The target was an ArsR-family transcriptional regulator from an unclassified Geomicrobium, or possibly one domain of it: MNPTAVFKALADDTRRQMIEMLRERNHSAGEFAAVFNMSKPSITNHLNILHGANLVYREKKGQYVIYSLNMTLLQEAMLWLQKMSKGDEQ

The starting design was a minibinder of 92 residues: SEEGEEGEGGLTEEEALEEIVRMYKAKFPGISADILRLFIRRNMPEVIKMLAEAAKDPEEYKEMRKAIENFGEMNKEKILRFAKREEAKRAQ

Folding the sequences together gives this model.
Amino acid sequence: MNPTAVFKALADDTRRQMIEMLRERNHSAGEFAAVFNMSKPSITNHLNILHGANLVYREKKGQYVIYSLNMTLLQEAMLWLQKMSKGDEQ
Amino acid sequence: SEEGEEGEGGLTEEEALEEIVRMYKAKFPGISADILRLFIRRNMPEVIKMLAEAAKDPEEYKEMRKAIENFGEMNKEKILRFAKREEAKRAQ
Repeated sequence: MNPTAVFKALADDTRRQMIEMLRERNHSAGEFAAVFNMSKPSITNHLNILHGANLVYREKKGQYVIYSLNMTLLQEAMLWLQKMSKGDEQ
Repeated sequence: SEEGEEGEGGLTEEEALEEIVRMYKAKFPGISADILRLFIRRNMPEVIKMLAEAAKDPEEYKEMRKAIENFGEMNKEKILRFAKREEAKRAQ
């Protein structure tokens, strides 16, 4: 796990919401663009950041690129991030 | 930060801490710098190191500062609650 890339990737509300969508099923960039009412280039930027942190896989299916979640890395990343957030109490 | 023969582009951890304090003071002007520093040291020690390292590259530094600012917004309620508790302790 690259902690710096993961921190940067997860310190964004849109990208966290994209991860929640991927927990339910795989998605294309176009599906994200429709949900967030964002341009496809803007969505692709977010997806590239997630991919660069190894939080998602991408697979070409015909003309479309389908994104899926790297569950193993995400679980590690969320535990790590939780440790940072949890220390703000007591 | 200066570059040159002695210039590096990086920050010490103490310098990085103070940069995060400045970022969060701007975001939470009602919270004292001392309380923000305490919060950051207790809850974000790895982030201090990340910023210090990122300062070696201007693009990485810019991106890391944005991420740290966003992280503060993500944890706004926790930061405010922490500050209230610390202020109450000091008033005793």

The site joined two helical parts of the target and their adjoining loops. One ran from Pro3 through Phe7 and Lys8 to Arg16, and the other from Trp80 through Met84 to Gly87. Binder residues Val47 and Met50 in helix 3, with Met64, Ala67, Ile68 and Phe71 in helix 4, gathered around target Phe7, while binder Glu60 and Glu63 formed salt bridges with target Lys8. All structures and binding outcomes described here were computed predictions, not measurements.

The first variant of the binder combined Met50Phe with Phe82Ser and ranked about level with the start. Phe50 lay against target Pro3, Thr4, Phe7 and Trp80 just as methionine had, suggesting that this largely nonpolar patch accepted either. Position 82, in helix 4, made no lasting contact in either form, although binder Lys78 settled against target Ser85 and Lys86. The starting design was retained.

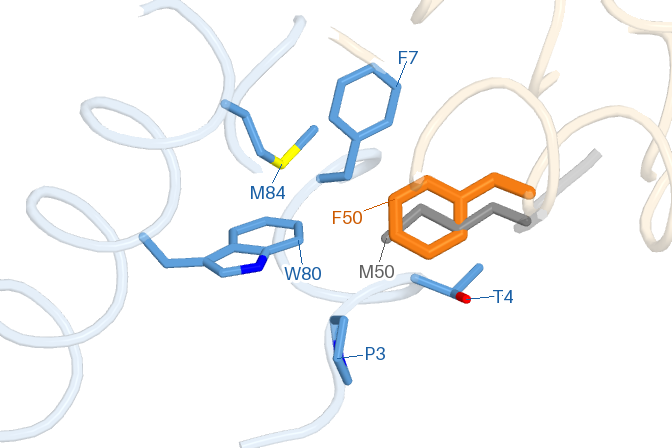
Met50Phe is shown with target Pro3, Thr4, Phe7, Trp80 and Met84, with the old side chain gray, the new one orange and target residues blue. The close-ups each come from a single predicted structure, whose polar contacts are dashed; the text goes by what most predictions agree on, which may be fewer bonds.

Pairing Lys78Glu with Phe82Ser, both in helix 4, was predicted to strengthen binding. Lys78 had only grazed target Ser85, whereas Glu78 rested against both Ser85 and Lys86, perhaps because a negative charge suited the neighboring lysine. Ser82 now hydrogen-bonded to the backbone of both target residues and leaned on Lys86. Binder Phe39, Asn43 and Phe71 also gained contacts with target Ser85, Met84 and Leu81, respectively. Both mutations were carried forward.

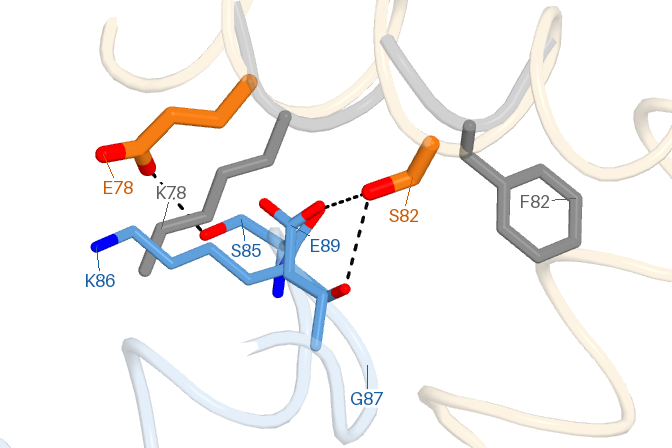
Lys78Glu and Phe82Ser are shown near target Ser85, Lys86, Gly87 and Glu89, with the old binder laid onto the new pose.

With Met50Glu and Ile79Val, predicted affinity fell far below that of the best design so far, and no reliable binding pose emerged. Glutamate would bring a charge to the nonpolar patch around target Phe7 and Trp80, while valine shortened a helix 4 side chain that had touched target Ser85. Either could have been costly, and neither was kept.

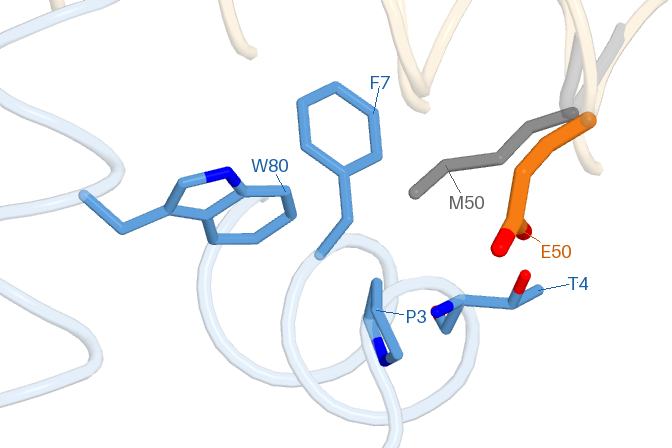
Met50Glu is overlaid on the earlier pose beside target Pro3, Thr4, Phe7 and Trp80.

Met64Trp with Ser82Lys also ranked far lower and was set aside. The binder could not be placed with confidence. Flexible Met64 had fitted against target Phe7 and Lys8, where a rigid indole may have been too bulky. Lys82 replaced a small hydrogen-bonding residue with a positive charge that target Lys86 might repel.

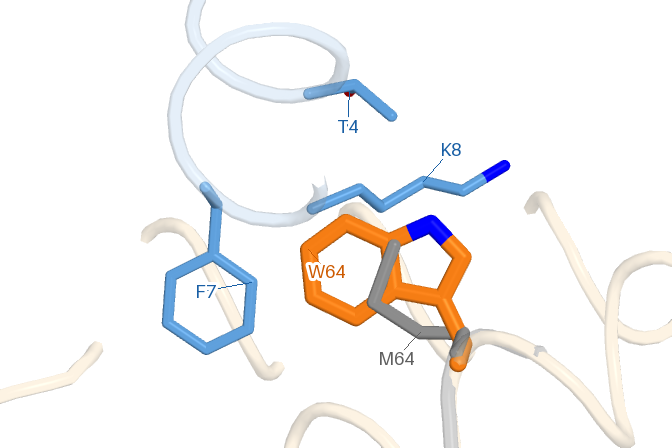
Met64Trp is overlaid on the earlier pose beside target Thr4, Phe7 and Lys8.

Met44Phe and Asn70Gln together were predicted to impair binding severely, leaving the pose uncertain. Met44, in a binder loop, had rested on target Met84, and Asn70 in helix 4 had hydrogen-bonded to the backbone of target Ala11. A ring might not follow methionine's contour, and glutamine's extra methylene could carry the amide past its partner. The pair was dropped.

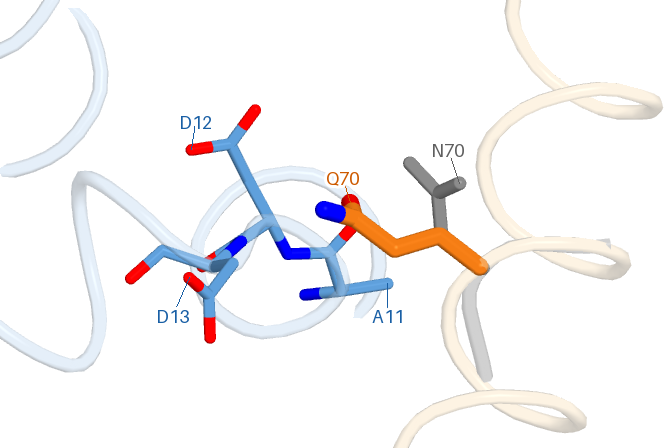
Asn70Gln is superimposed on the earlier pose near target Ala11, Asp12 and Asp13.

A variant carrying Met50Glu and Glu60Lys scored far below the best design so far and was discarded. No dependable complex was obtained, but the earlier contacts suggested two liabilities. A carboxylate again faced the nonpolar patch, and the charge reversal at position 60 replaced a salt bridge to target Lys8 with likely repulsion.

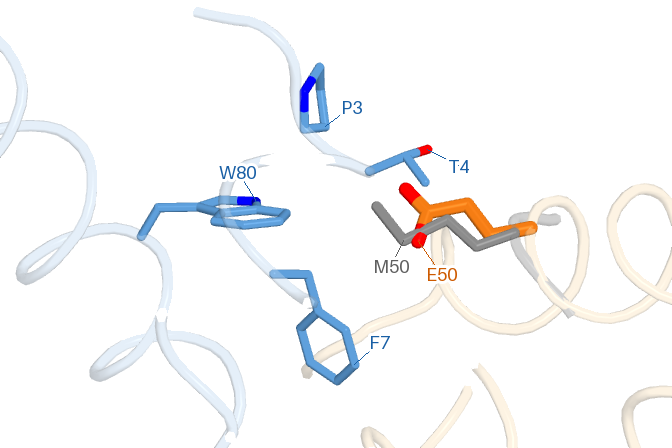
Met50Glu is superimposed on the earlier pose near target Pro3, Thr4, Phe7 and Trp80.

Combining Met44Phe with Phe71Met made predicted affinity fall sharply. Binder Phe71 had bridged the two parts of the site, touching target Phe7, Leu81, Met84 and Ser85, and methionine may have been a poor substitute for its broad ring. With the pose unresolved and the contact from position 44 to target Met84 also at stake, the cause remained open. Neither mutation was adopted.

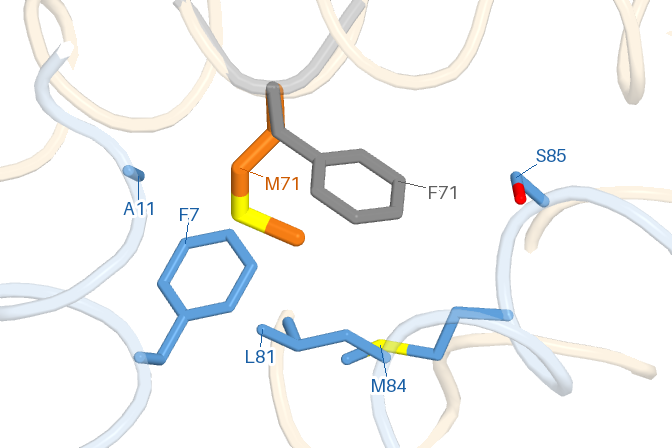
Phe71Met is laid onto the earlier pose among target Phe7, Ala11, Leu81, Met84 and Ser85.

Phe71Leu with Ile79Val was predicted to weaken binding greatly, and gave no trustworthy pose. Both mutations preserved nonpolar character but removed volume from residues that had met target Ser85. The result suggested that size and shape mattered as well as hydrophobicity, and the larger residues stayed.

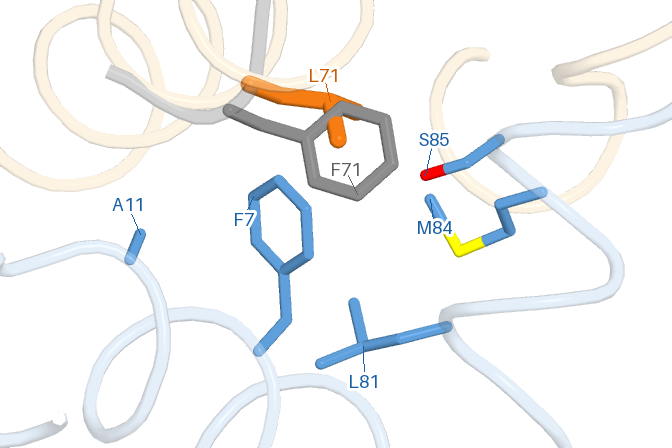
Phe71Leu is shown among target Phe7, Ala11, Leu81, Met84 and Ser85.

The next variant, Met50Tyr with Met74Asp, ranked much lower and was not kept. Its placement on the target was uncertain. Met74 in helix 4 had lain along target Ala11, Asp12 and Arg16. Aspartate might attract that arginine, but it offered less packing surface and risked repulsion from target Asp12. Tyrosine, meanwhile, brought a hydroxyl that may have been hard to bury.

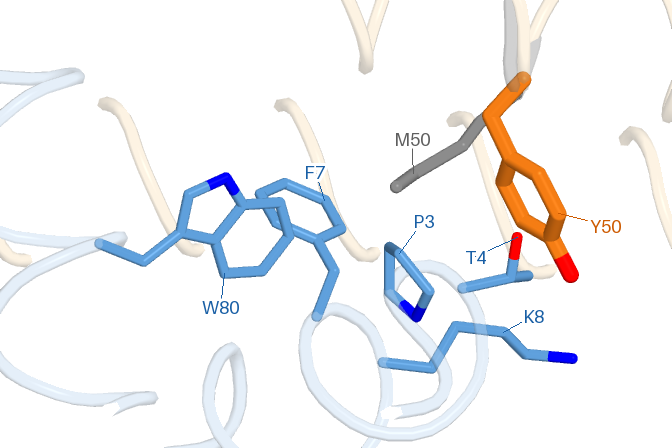
Met50Tyr is laid onto the earlier pose beside target Pro3, Thr4, Phe7, Lys8 and Trp80.

When Met50Phe was joined by Gly72Ala, predicted affinity rose. Phe50 preserved the contacts with target Pro3, Thr4, Phe7 and Trp80, and binder Asn43 gained packing against target Gly87. Neither residue at position 72 held a contact with the target, so the contacts explained little. Alanine favors a helix more than glycine does and may have steadied helix 4. Both mutations entered the best design so far.

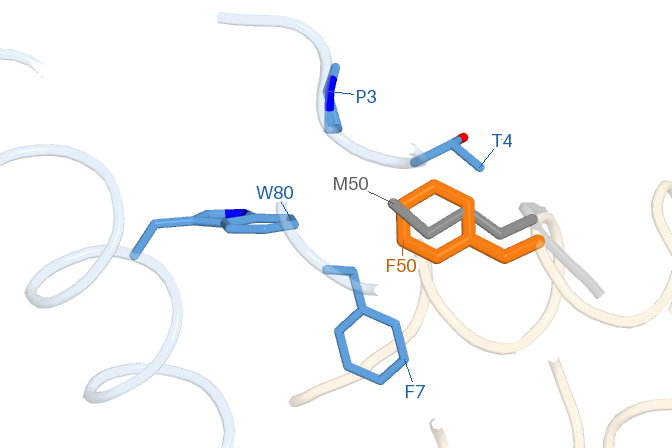
Met50Phe is shown against target Pro3, Thr4, Phe7 and Trp80.

On this background, Ile68Trp with Arg85Asn ranked far lower and was rejected. The prediction did not settle on a convincing complex. Ile68 had sat against target Phe7, where tryptophan could have crowded its neighbors. Binder Arg85, farther along helix 4, had only brushed target Lys86 and Asp88, though its loss could also have mattered.

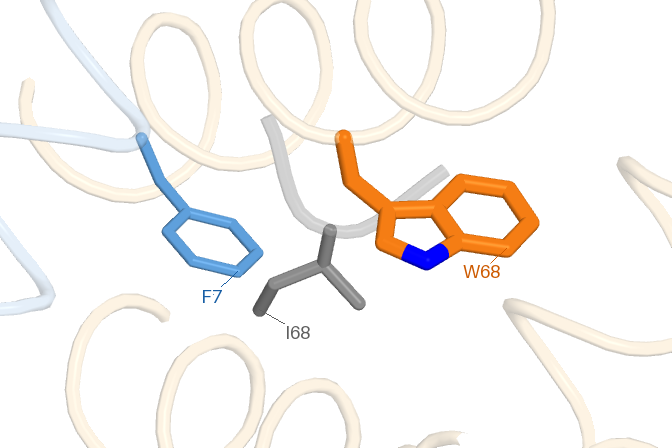
Ile68Trp is shown beside target Phe7.

Asn75Met and Arg85His were predicted to impair binding greatly. Met75 in helix 4 still touched target Ser85, as asparagine had, while His85 gave up arginine's slight contacts. Elsewhere, binder Glu78 lost its packing against target Lys86, and binder Ser82 lost its hydrogen bond to the backbone of target Ser85. The pair seemed to have loosened this end of the interface and was left behind.

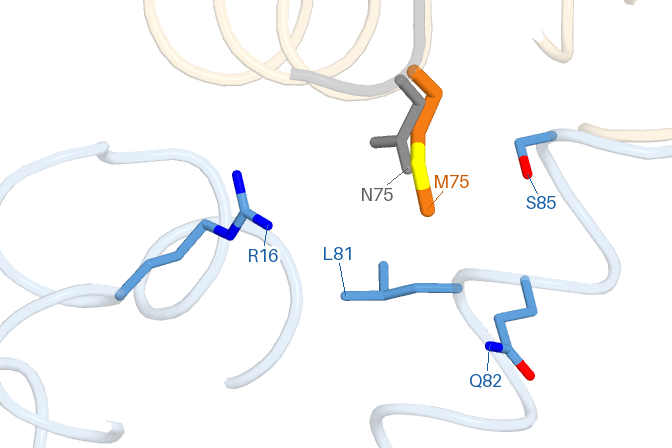
Asn75Met is shown with target Arg16, Leu81, Gln82 and Ser85.

Introducing Phe50Leu and Ile68Leu gave a variant that scored far below the best design so far. Leu50 still reached target Pro3 and Thr4 but no longer met Phe7 or Trp80, whereas Leu68 maintained the contact with target Phe7. Lost packing against the aromatic rings was a plausible cause, although the altered branching at position 68 could have contributed. Neither leucine was kept.

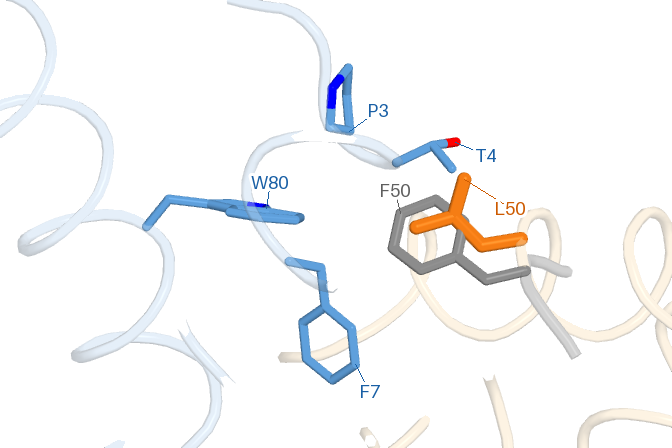
Phe50Leu is shown with target Pro3, Thr4, Phe7 and Trp80.

For Glu46Asp with Ala67Ser, predicted affinity fell steeply, and the pose became unreliable. Glu46 in helix 3 had both lain against target Trp80 and hydrogen-bonded to it, and aspartate may have been too short to do so. Ala67 had touched target Phe7 and Lys8, but this pairing could not reveal what its replacement did alone. The variant was discarded.

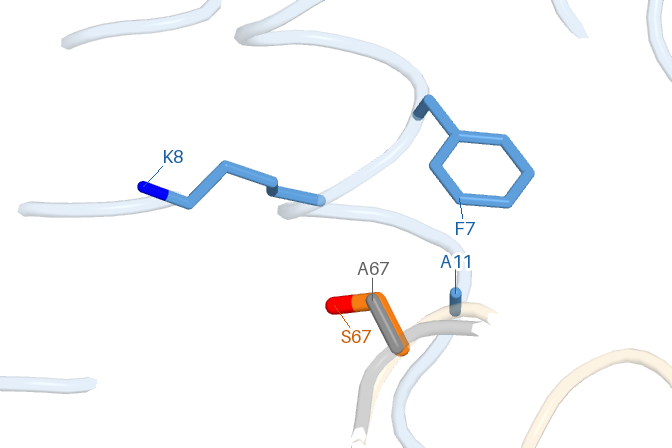
Ala67Ser is overlaid on the earlier pose near target Phe7, Lys8 and Ala11.

Asn43Gln with the reversion Phe50Met left predicted affinity about unchanged. Gln43 in helix 2 kept the contacts with target Met84 and Gly87 and added a hydrogen bond to the Gly87 backbone. Met50 covered the same target residues as phenylalanine, again suggesting that either suited the patch. The added bond brought no evident net gain, so Asn43 and Phe50 remained.

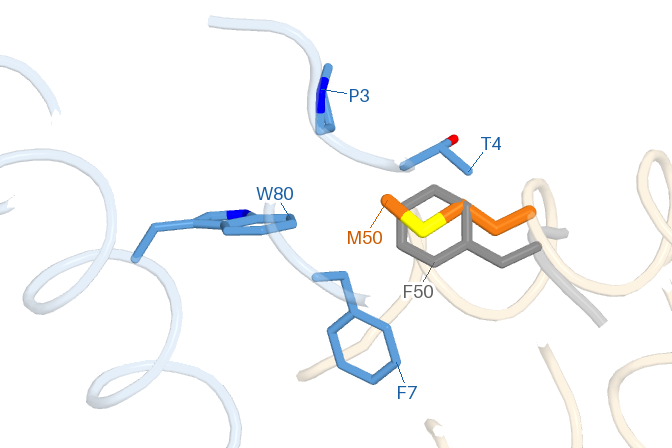
Phe50Met is shown against target Pro3, Thr4, Phe7 and Trp80.

Glu63Asp with Ala67Ser was predicted to improve binding. By this stage binder Glu63 only skimmed target Lys8, and Asp63 did likewise. Ser67 met target Phe7 and Lys8 as alanine had, and binder Asn43 lost its contact with target Gly87, so the contacts did not account for the gain. Serine's acceptance here did point toward Glu46Asp as the likelier liability in the earlier pairing. Asp63 and Ser67 were carried forward.

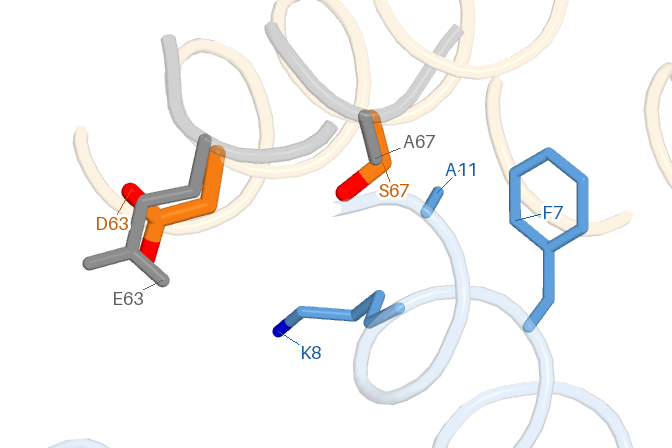
Ala67Ser and Glu63Asp are shown near target Phe7, Lys8 and Ala11.

Phe71Trp with Asn75Phe ranked far lower, yielded no credible pose and was not adopted. These binder positions lay one helical turn apart and both had touched target Ser85, with Phe71 also reaching target Phe7, Leu81 and Met84. Enlarging both may have overfilled the space between binder and target.

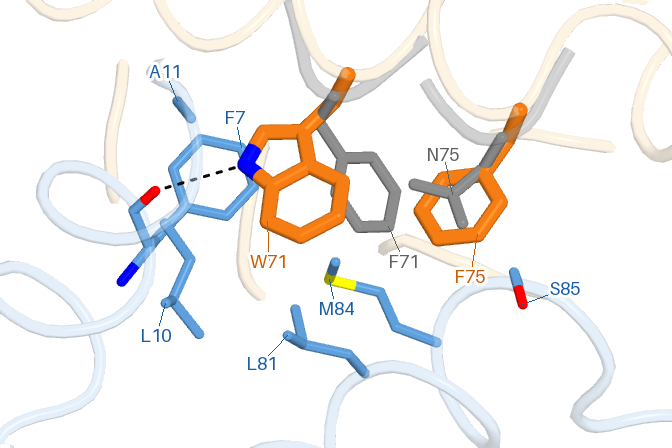
Phe71Trp and Asn75Phe are shown among target Phe7, Leu10, Ala11, Leu81, Met84 and Ser85.

Phe50Ile with Asn70Ser was predicted to weaken binding and was also set aside. Like leucine, Ile50 touched target Pro3 and Thr4 but missed Phe7 and Trp80. The shorter Ser70 scarcely reached target Ala11 and lost the backbone hydrogen bond, while binder Ser67 lost contact with target Lys8. Any of these losses could have contributed.

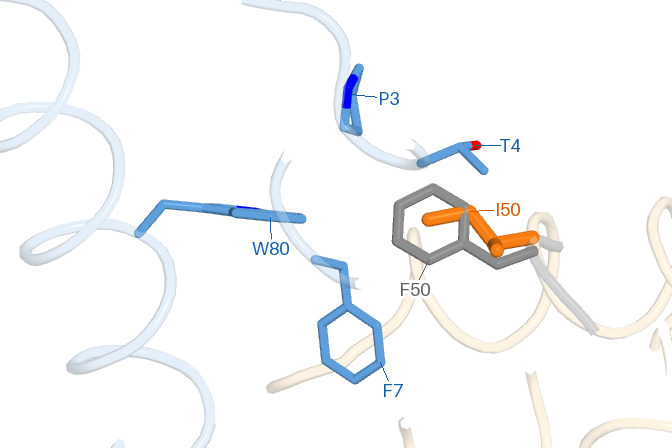
Phe50Ile is shown with target Pro3, Thr4, Phe7 and Trp80.

The best design overall carried Met50Phe, Glu63Asp, Ala67Ser, Gly72Ala, Lys78Glu and Phe82Ser. It ranked far higher than the start, with a confidently predicted interface, and had this sequence: SEEGEEGEGGLTEEEALEEIVRMYKAKFPGISADILRLFIRRNMPEVIKFLAEAAKDPEEYKDMRKSIENFAEMNKEEILRSAKREEAKRAQ

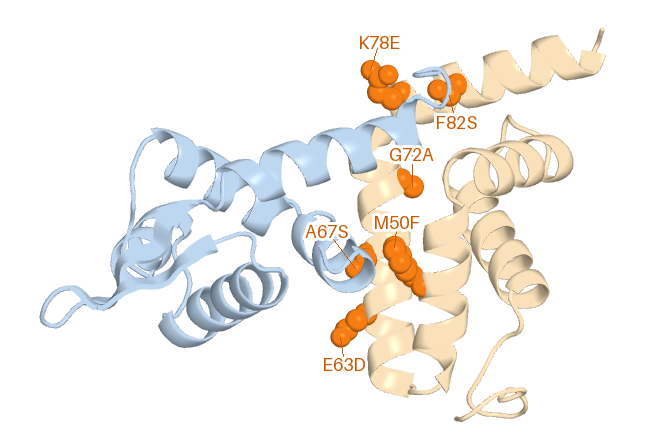
The whole final complex is shown with the target pale blue, the binder pale orange and the side chains that differ from the start as orange spheres.

Because mutations came in pairs, the preferences of single positions remained inferences. The predictions favored a closely fitted nonpolar core around target Phe7, built from binder Val47, Met64, Ile68 and Phe71, with phenylalanine or methionine at position 50 reaching target Trp80 and a small residue, serine or alanine, at 67. Binder Met44 and Met74 extended the packing to target Met84 and the region around target Ala11.

Around this core, the predictions favored polar groups of suitable reach and charge: binder Glu46 for target Trp80, Glu60 for target Lys8, Asn70 for the backbone of target Ala11, and Glu78 with Ser82 for target Ser85 and Lys86, supported by binder Asn75 and Ile79. They argued against charged or branched aliphatic residues at position 50, tryptophan in the core, a smaller side chain at 71, shortened hydrogen-bonding residues at 46 and 70, and positive charges facing the target's lysines.